# Nanobody mutations at the surface of a RelE/StbE toxin

A tyrosine ends the chain of the target, the bacterial mRNA interferase RelE/StbE, offering a binder both an aromatic ring and backbone atoms for hydrogen bonding. All structures and binding outcomes here were computed from modelled interfaces, not measured.

Target: MDMYEVTLSKAAKKSIENLPMVDRKKLNRLIDSLKTTGPMQPSFRNFSKLGKDTYHCHLSYSWVACWRNENGTLTIEVYYVGSREKAPY

Starting nanobody: EVQLVESGGGLVQPGGSLRLSCAASGFSISDYLMGWFRQAPGQEREFVALIAADGLYTDYSDSARGRFTISRDNAKNTVYLQMNSLKPEDTGVYFCAAGDGGNGKRPEGYKYWGQGTQVTVSS

Numbering is sequential along each chain, not by an antibody scheme. In the starting model, the binder's CDR1 and CDR2 lay along the target's S48–K52 loop. CDR2 also reached target H56 and the terminal Y89, while CDR3 hydrogen-bonded to target T54, P88 and Y89.

## 1. D54Y

The interface after D54Y was predicted to be far less stable. Binder D54 in CDR2 had hydrogen-bonded to target S48 and the K49 backbone. The variant could not be placed reliably, but a bulky ring probably could not reproduce aspartate's short-range polar contacts. D54 stayed.

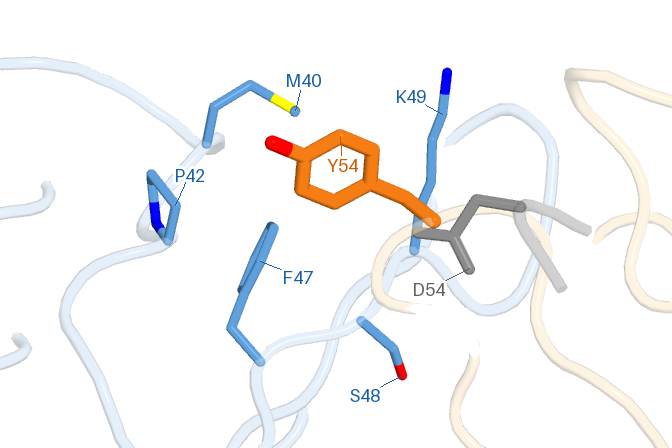
D54Y near target F47, S48 and K49, with the old side chain gray, the new one orange and target residues blue. Here and below, any dashes link polar atoms that lie close in one sampled model; the discussion ignores those that don't recur across predictions.

## 2. N103Y

With N103Y, the binder was expected to bind about as before. Binder N103 in CDR3 had rested against target P88 and shared a backbone hydrogen bond with it. Tyrosine kept only the packing, suggesting that this bond was dispensable. The mutation was not kept.

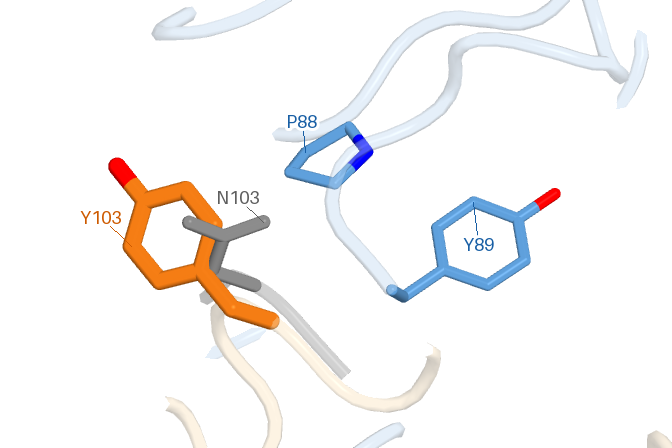
N103Y beside target P88 and Y89.

## 3. L56G

Versus the running best, L56G was predicted to be the weaker binder. Binder L56 had only grazed target S48, and the variant's placement was uncertain, so contacts did not explain the loss. Glycine may have loosened CDR2. L56 stayed.

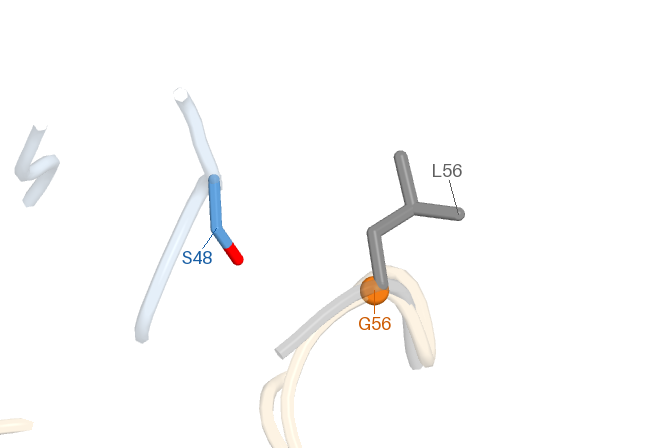
L56G near target S48.

## 4. L33Y/A52W/N103L

As for L33Y/A52W/N103L, the modelled binder ended up binding worse. Binder L33 and A52 had both packed against target L50, and binder N103 against target P88. No dependable complex emerged. Large rings may have crowded target L50, but no single mutation could be blamed, and all were dropped.

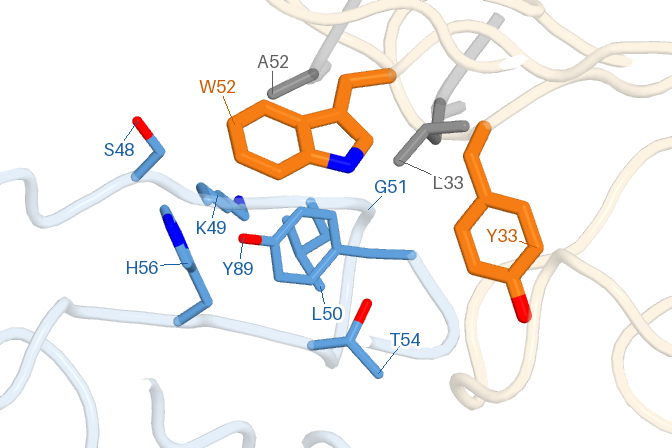
A52W and L33Y around target K49, L50 and G51.

## 5. A52E

The A52E variant was computed to bind far worse and was discarded. Binder A52 had sat against target L50. The new contacts were uncertain, but a longer, charged side chain probably suited this close, nonpolar spot poorly.

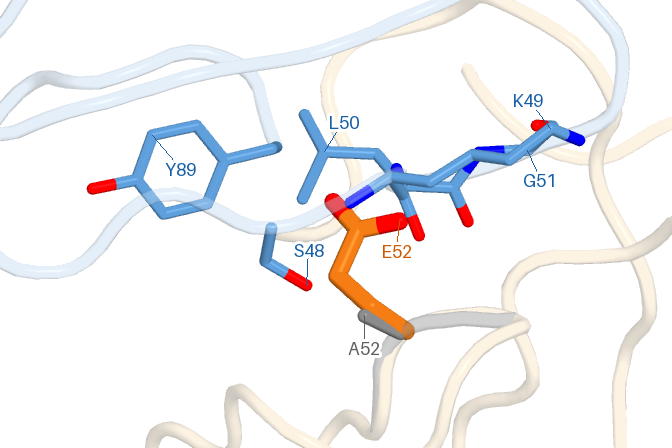
A52E laid onto the earlier design's pose, near target K49, L50 and G51.

## 6. L56I/D100T/G104H

After L56I/D100T/G104H, the modelled interface was less stable. Binder L56 had been peripheral, whereas the backbones of binder D100 and G104 had bonded to target T54 and P88, respectively. Replacing a flexible glycine may have reshaped CDR3, but the combined mutations and an unreliable pose left the cause open. None was kept.

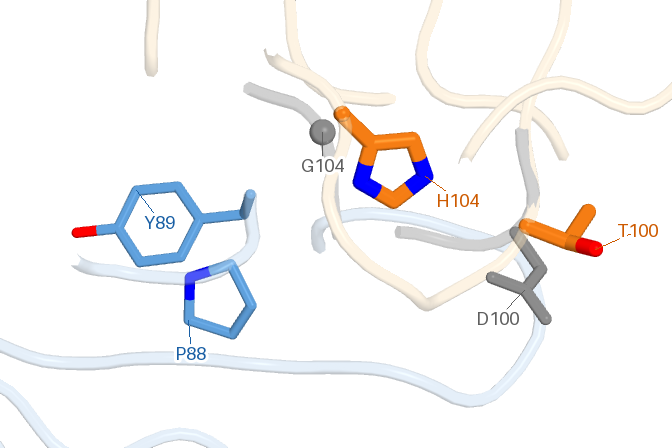
G104H and D100T, with target P88 and Y89.

## 7. D31N/A53S/K105W

With D31N/A53S/K105W, the binder was predicted to hold the target more loosely. All three original residues had made backbone hydrogen bonds: binder D31 with target K52, binder A53 with target K49 and L50, and binder K105 with target P88 and Y89. New side chains may have disturbed that alignment, though no trustworthy structure showed how. The set was dropped.

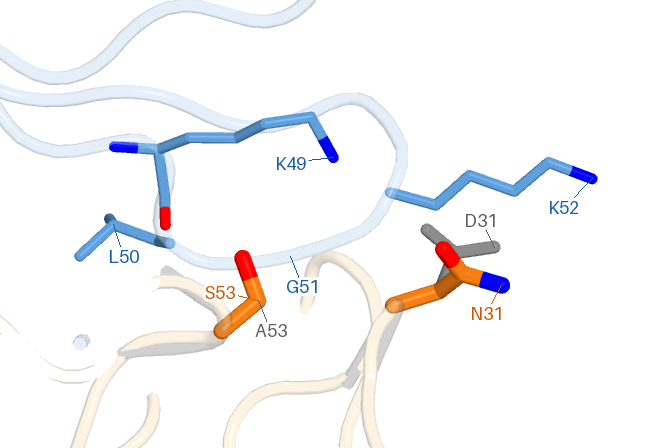
A53S and D31N laid onto the earlier design's pose, along target K49–K52.

## 8. D31Y/L50V/G104D

Against the running best, still the starting design, D31Y/L50V/G104D was predicted to be much weaker. Binder D31 had contacted target K52, binder L50 target Y89, and binder G104 target P88. The variant had no clear binding position. Reduced packing or a strained CDR3 could have contributed, but the effects were inseparable. It was set aside.

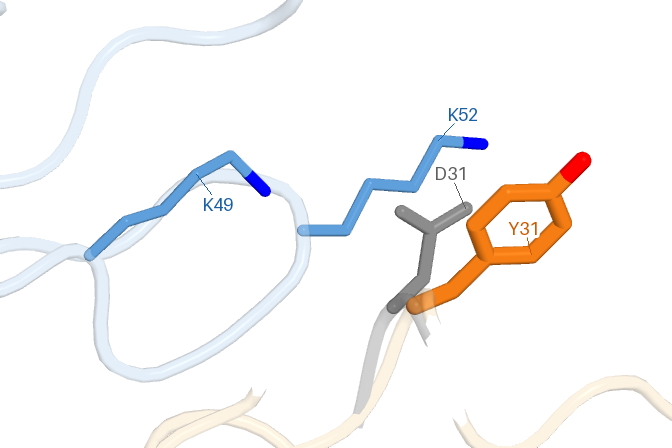
D31Y laid onto the earlier design's pose, near target K49 and K52.

## 9. Y57W

As for Y57W, the binder ended up with far better predicted binding. Binder Y57 in CDR2 had packed against target H56 and Y89. Tryptophan kept both and also reached target N46 and H58. Its broader ring system probably covered this histidine-rich patch more fully, outweighing the loss of the hydrogen bond from binder D54 to target S48. This became the running best.

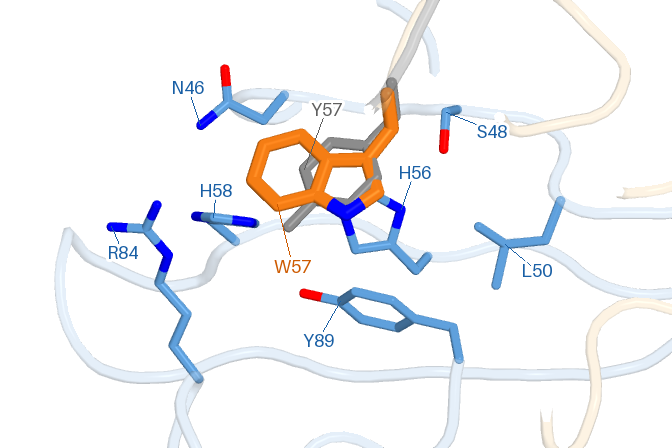
Y57W among target N46, H56, H58 and Y89.

## 10. L50W

The L50W variant was predicted to bind worse. In the running best, binder L50 only brushed target Y89. Tryptophan packed against target L50 and Y89, and binder D31 gained a salt bridge to target K49. However, binder L33 lost its packing and backbone bond with target L50, and binder W57 lost target Y89. The ring apparently displaced more useful contacts than it supplied, so leucine stayed.

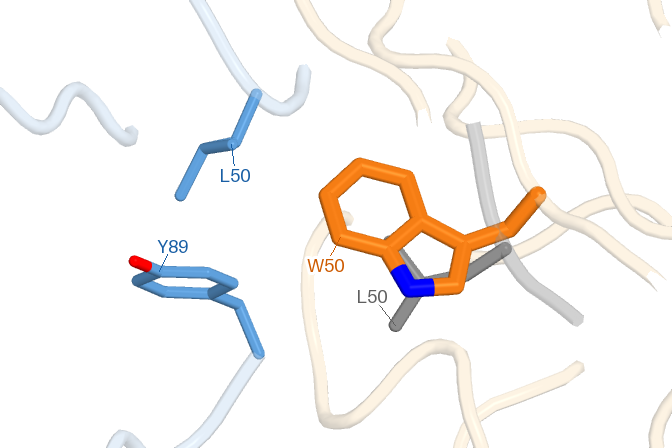
Binder L50W beside target L50 and Y89.

## 11. A52W

The computed interface after A52W alone was far less stable. Alanine's methyl group had fitted against target L50, and the tryptophan variant could not be positioned with confidence. Together with A52E, this suggested too little room for a large side chain, whether charged or aromatic. A52 stayed.

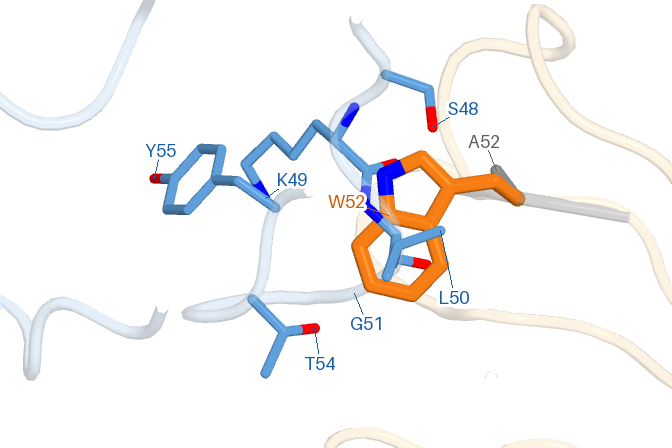
A52W laid onto the earlier design's pose, near target L50, G51 and T54.

## 12. G102V

Once G102V was introduced, the binder was expected to bind more tightly. Binder G102 in CDR3 had scarcely reached target Y79 and P88, whereas valine packed against Y79. Nonpolar contact with that tyrosine probably outweighed the lost backbone bond between binder G104 and target P88. The running best now carried Y57W/G102V.

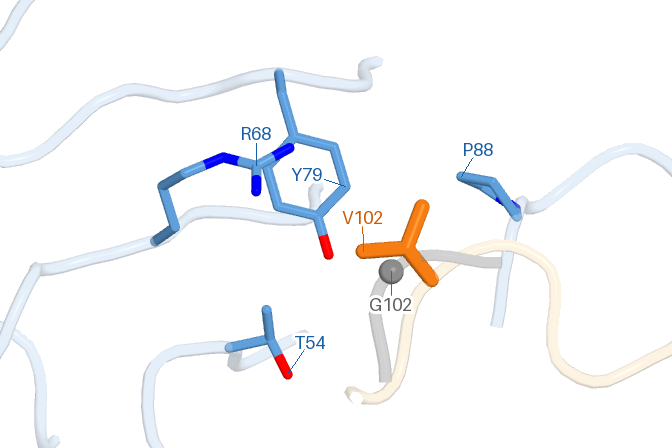
G102V among target T54, R68, Y79 and P88.

## 13. D31E

Versus the running best, D31E was predicted to be about an equally good binder. Glutamate preserved both the packing and the backbone bond with target K52, so its extra length apparently added little. D31 stayed.

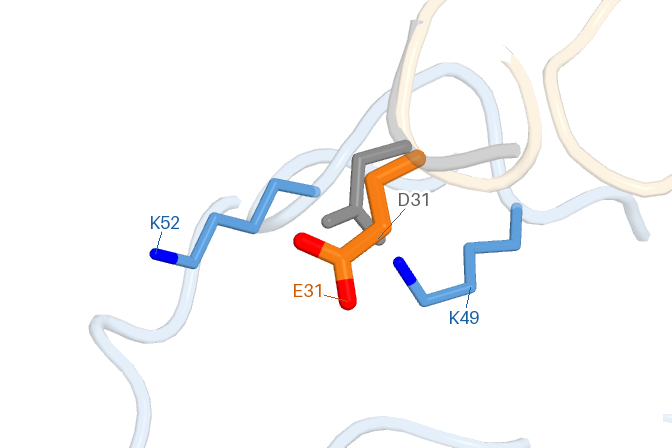
D31E beside target K49 and K52.

## 14. L33V

As for L33V, the modelled binder ended up binding far worse. Valine kept the backbone bond to target L50 but lost leucine's packing against it. The shorter side chain probably could not reach, implying that this hydrophobic contact mattered greatly. L33 stayed.

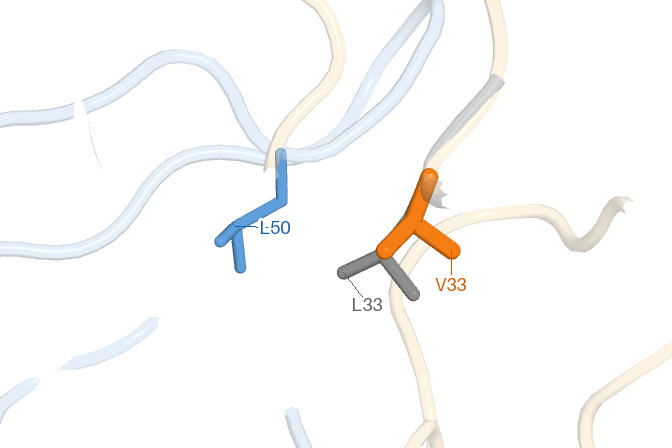
L33V facing target L50.

## 15. D59T/N103S/K105R

The D59T/N103S/K105R variant was predicted to bind better and became the running best. Binder K105 had shared a backbone bond with target Y89. Arginine instead hydrogen-bonded to the backbone of target E85, A87 and Y89, packed against Y89, and paired its own backbone with target P88. Its guanidinium group can donate several hydrogen bonds, which plausibly suited the oxygens along the target's tail.

Binder T59 rested against target Y89, which D59 had hardly touched, and binder L50 regained packing there. Binder S103 lost asparagine's backbone bond to target P88, while binder G104 switched its bond from target Y89 to P88. No variant isolated these mutations, so the gain belonged to the set.

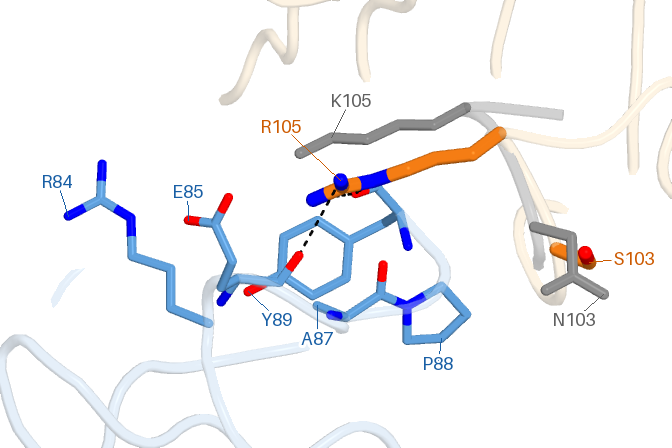
K105R and N103S along target E85, A87, P88 and Y89.

## 16. W57Y

The interface after the reversion W57Y was predicted to be less stable. Tyrosine kept target H56 and Y89 but gave up N46 and H58, and binder L50 and T59 lost their packing against target Y89. The bond from binder D54 to target S48 returned but apparently did not compensate. W57 stayed.

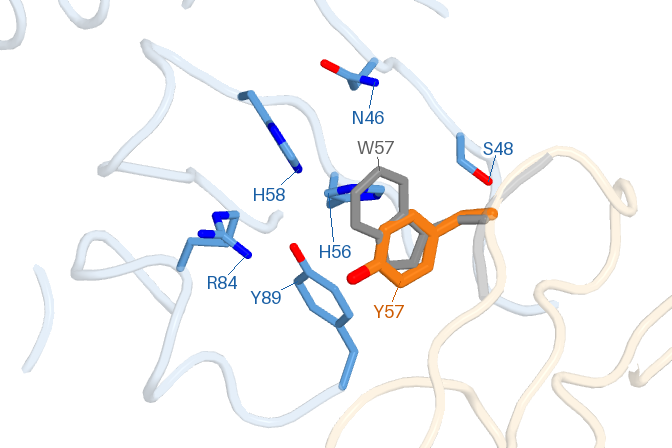
W57Y among target N46, H56, H58 and Y89.

## What the target wants from a binder

The overall best design carried Y57W/D59T/G102V/N103S/K105R. Its interface was modelled with confidence, and it was predicted to bind far better than the start.

Final nanobody: EVQLVESGGGLVQPGGSLRLSCAASGFSISDYLMGWFRQAPGQEREFVALIAADGLWTTYSDSARGRFTISRDNAKNTVYLQMNSLKPEDTGVYFCAAGDGVSGRRPEGYKYWGQGTQVTVSS

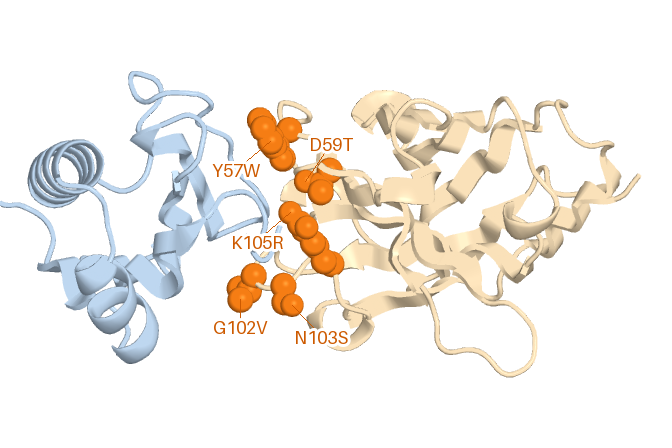
The final complex, with the target pale blue, the binder pale orange and side chains that differ from the start as orange spheres.

The predictions favored tryptophan at binder position 57, spanning target N46, H56, H58 and Y89, and a compact hydrophobic residue at binder 102 against target Y79. Around target L50, they favored leucine's reach at binder 33 and alanine's small size at binder 52. Nearby, aspartate at binder 54 and the backbones of binder 31 and 53 hydrogen-bonded to the same loop. At the target's tail, they favored binder T59, S103 and R105 as a group, with arginine bonding to the backbone.

They disfavored bulk at binder 50, 52 and 54, glutamate at 52, a shorter side chain at 33 and glycine at 56. Added packing tended to help predicted binding where it reached new target surface and left the contacts around target L50 intact.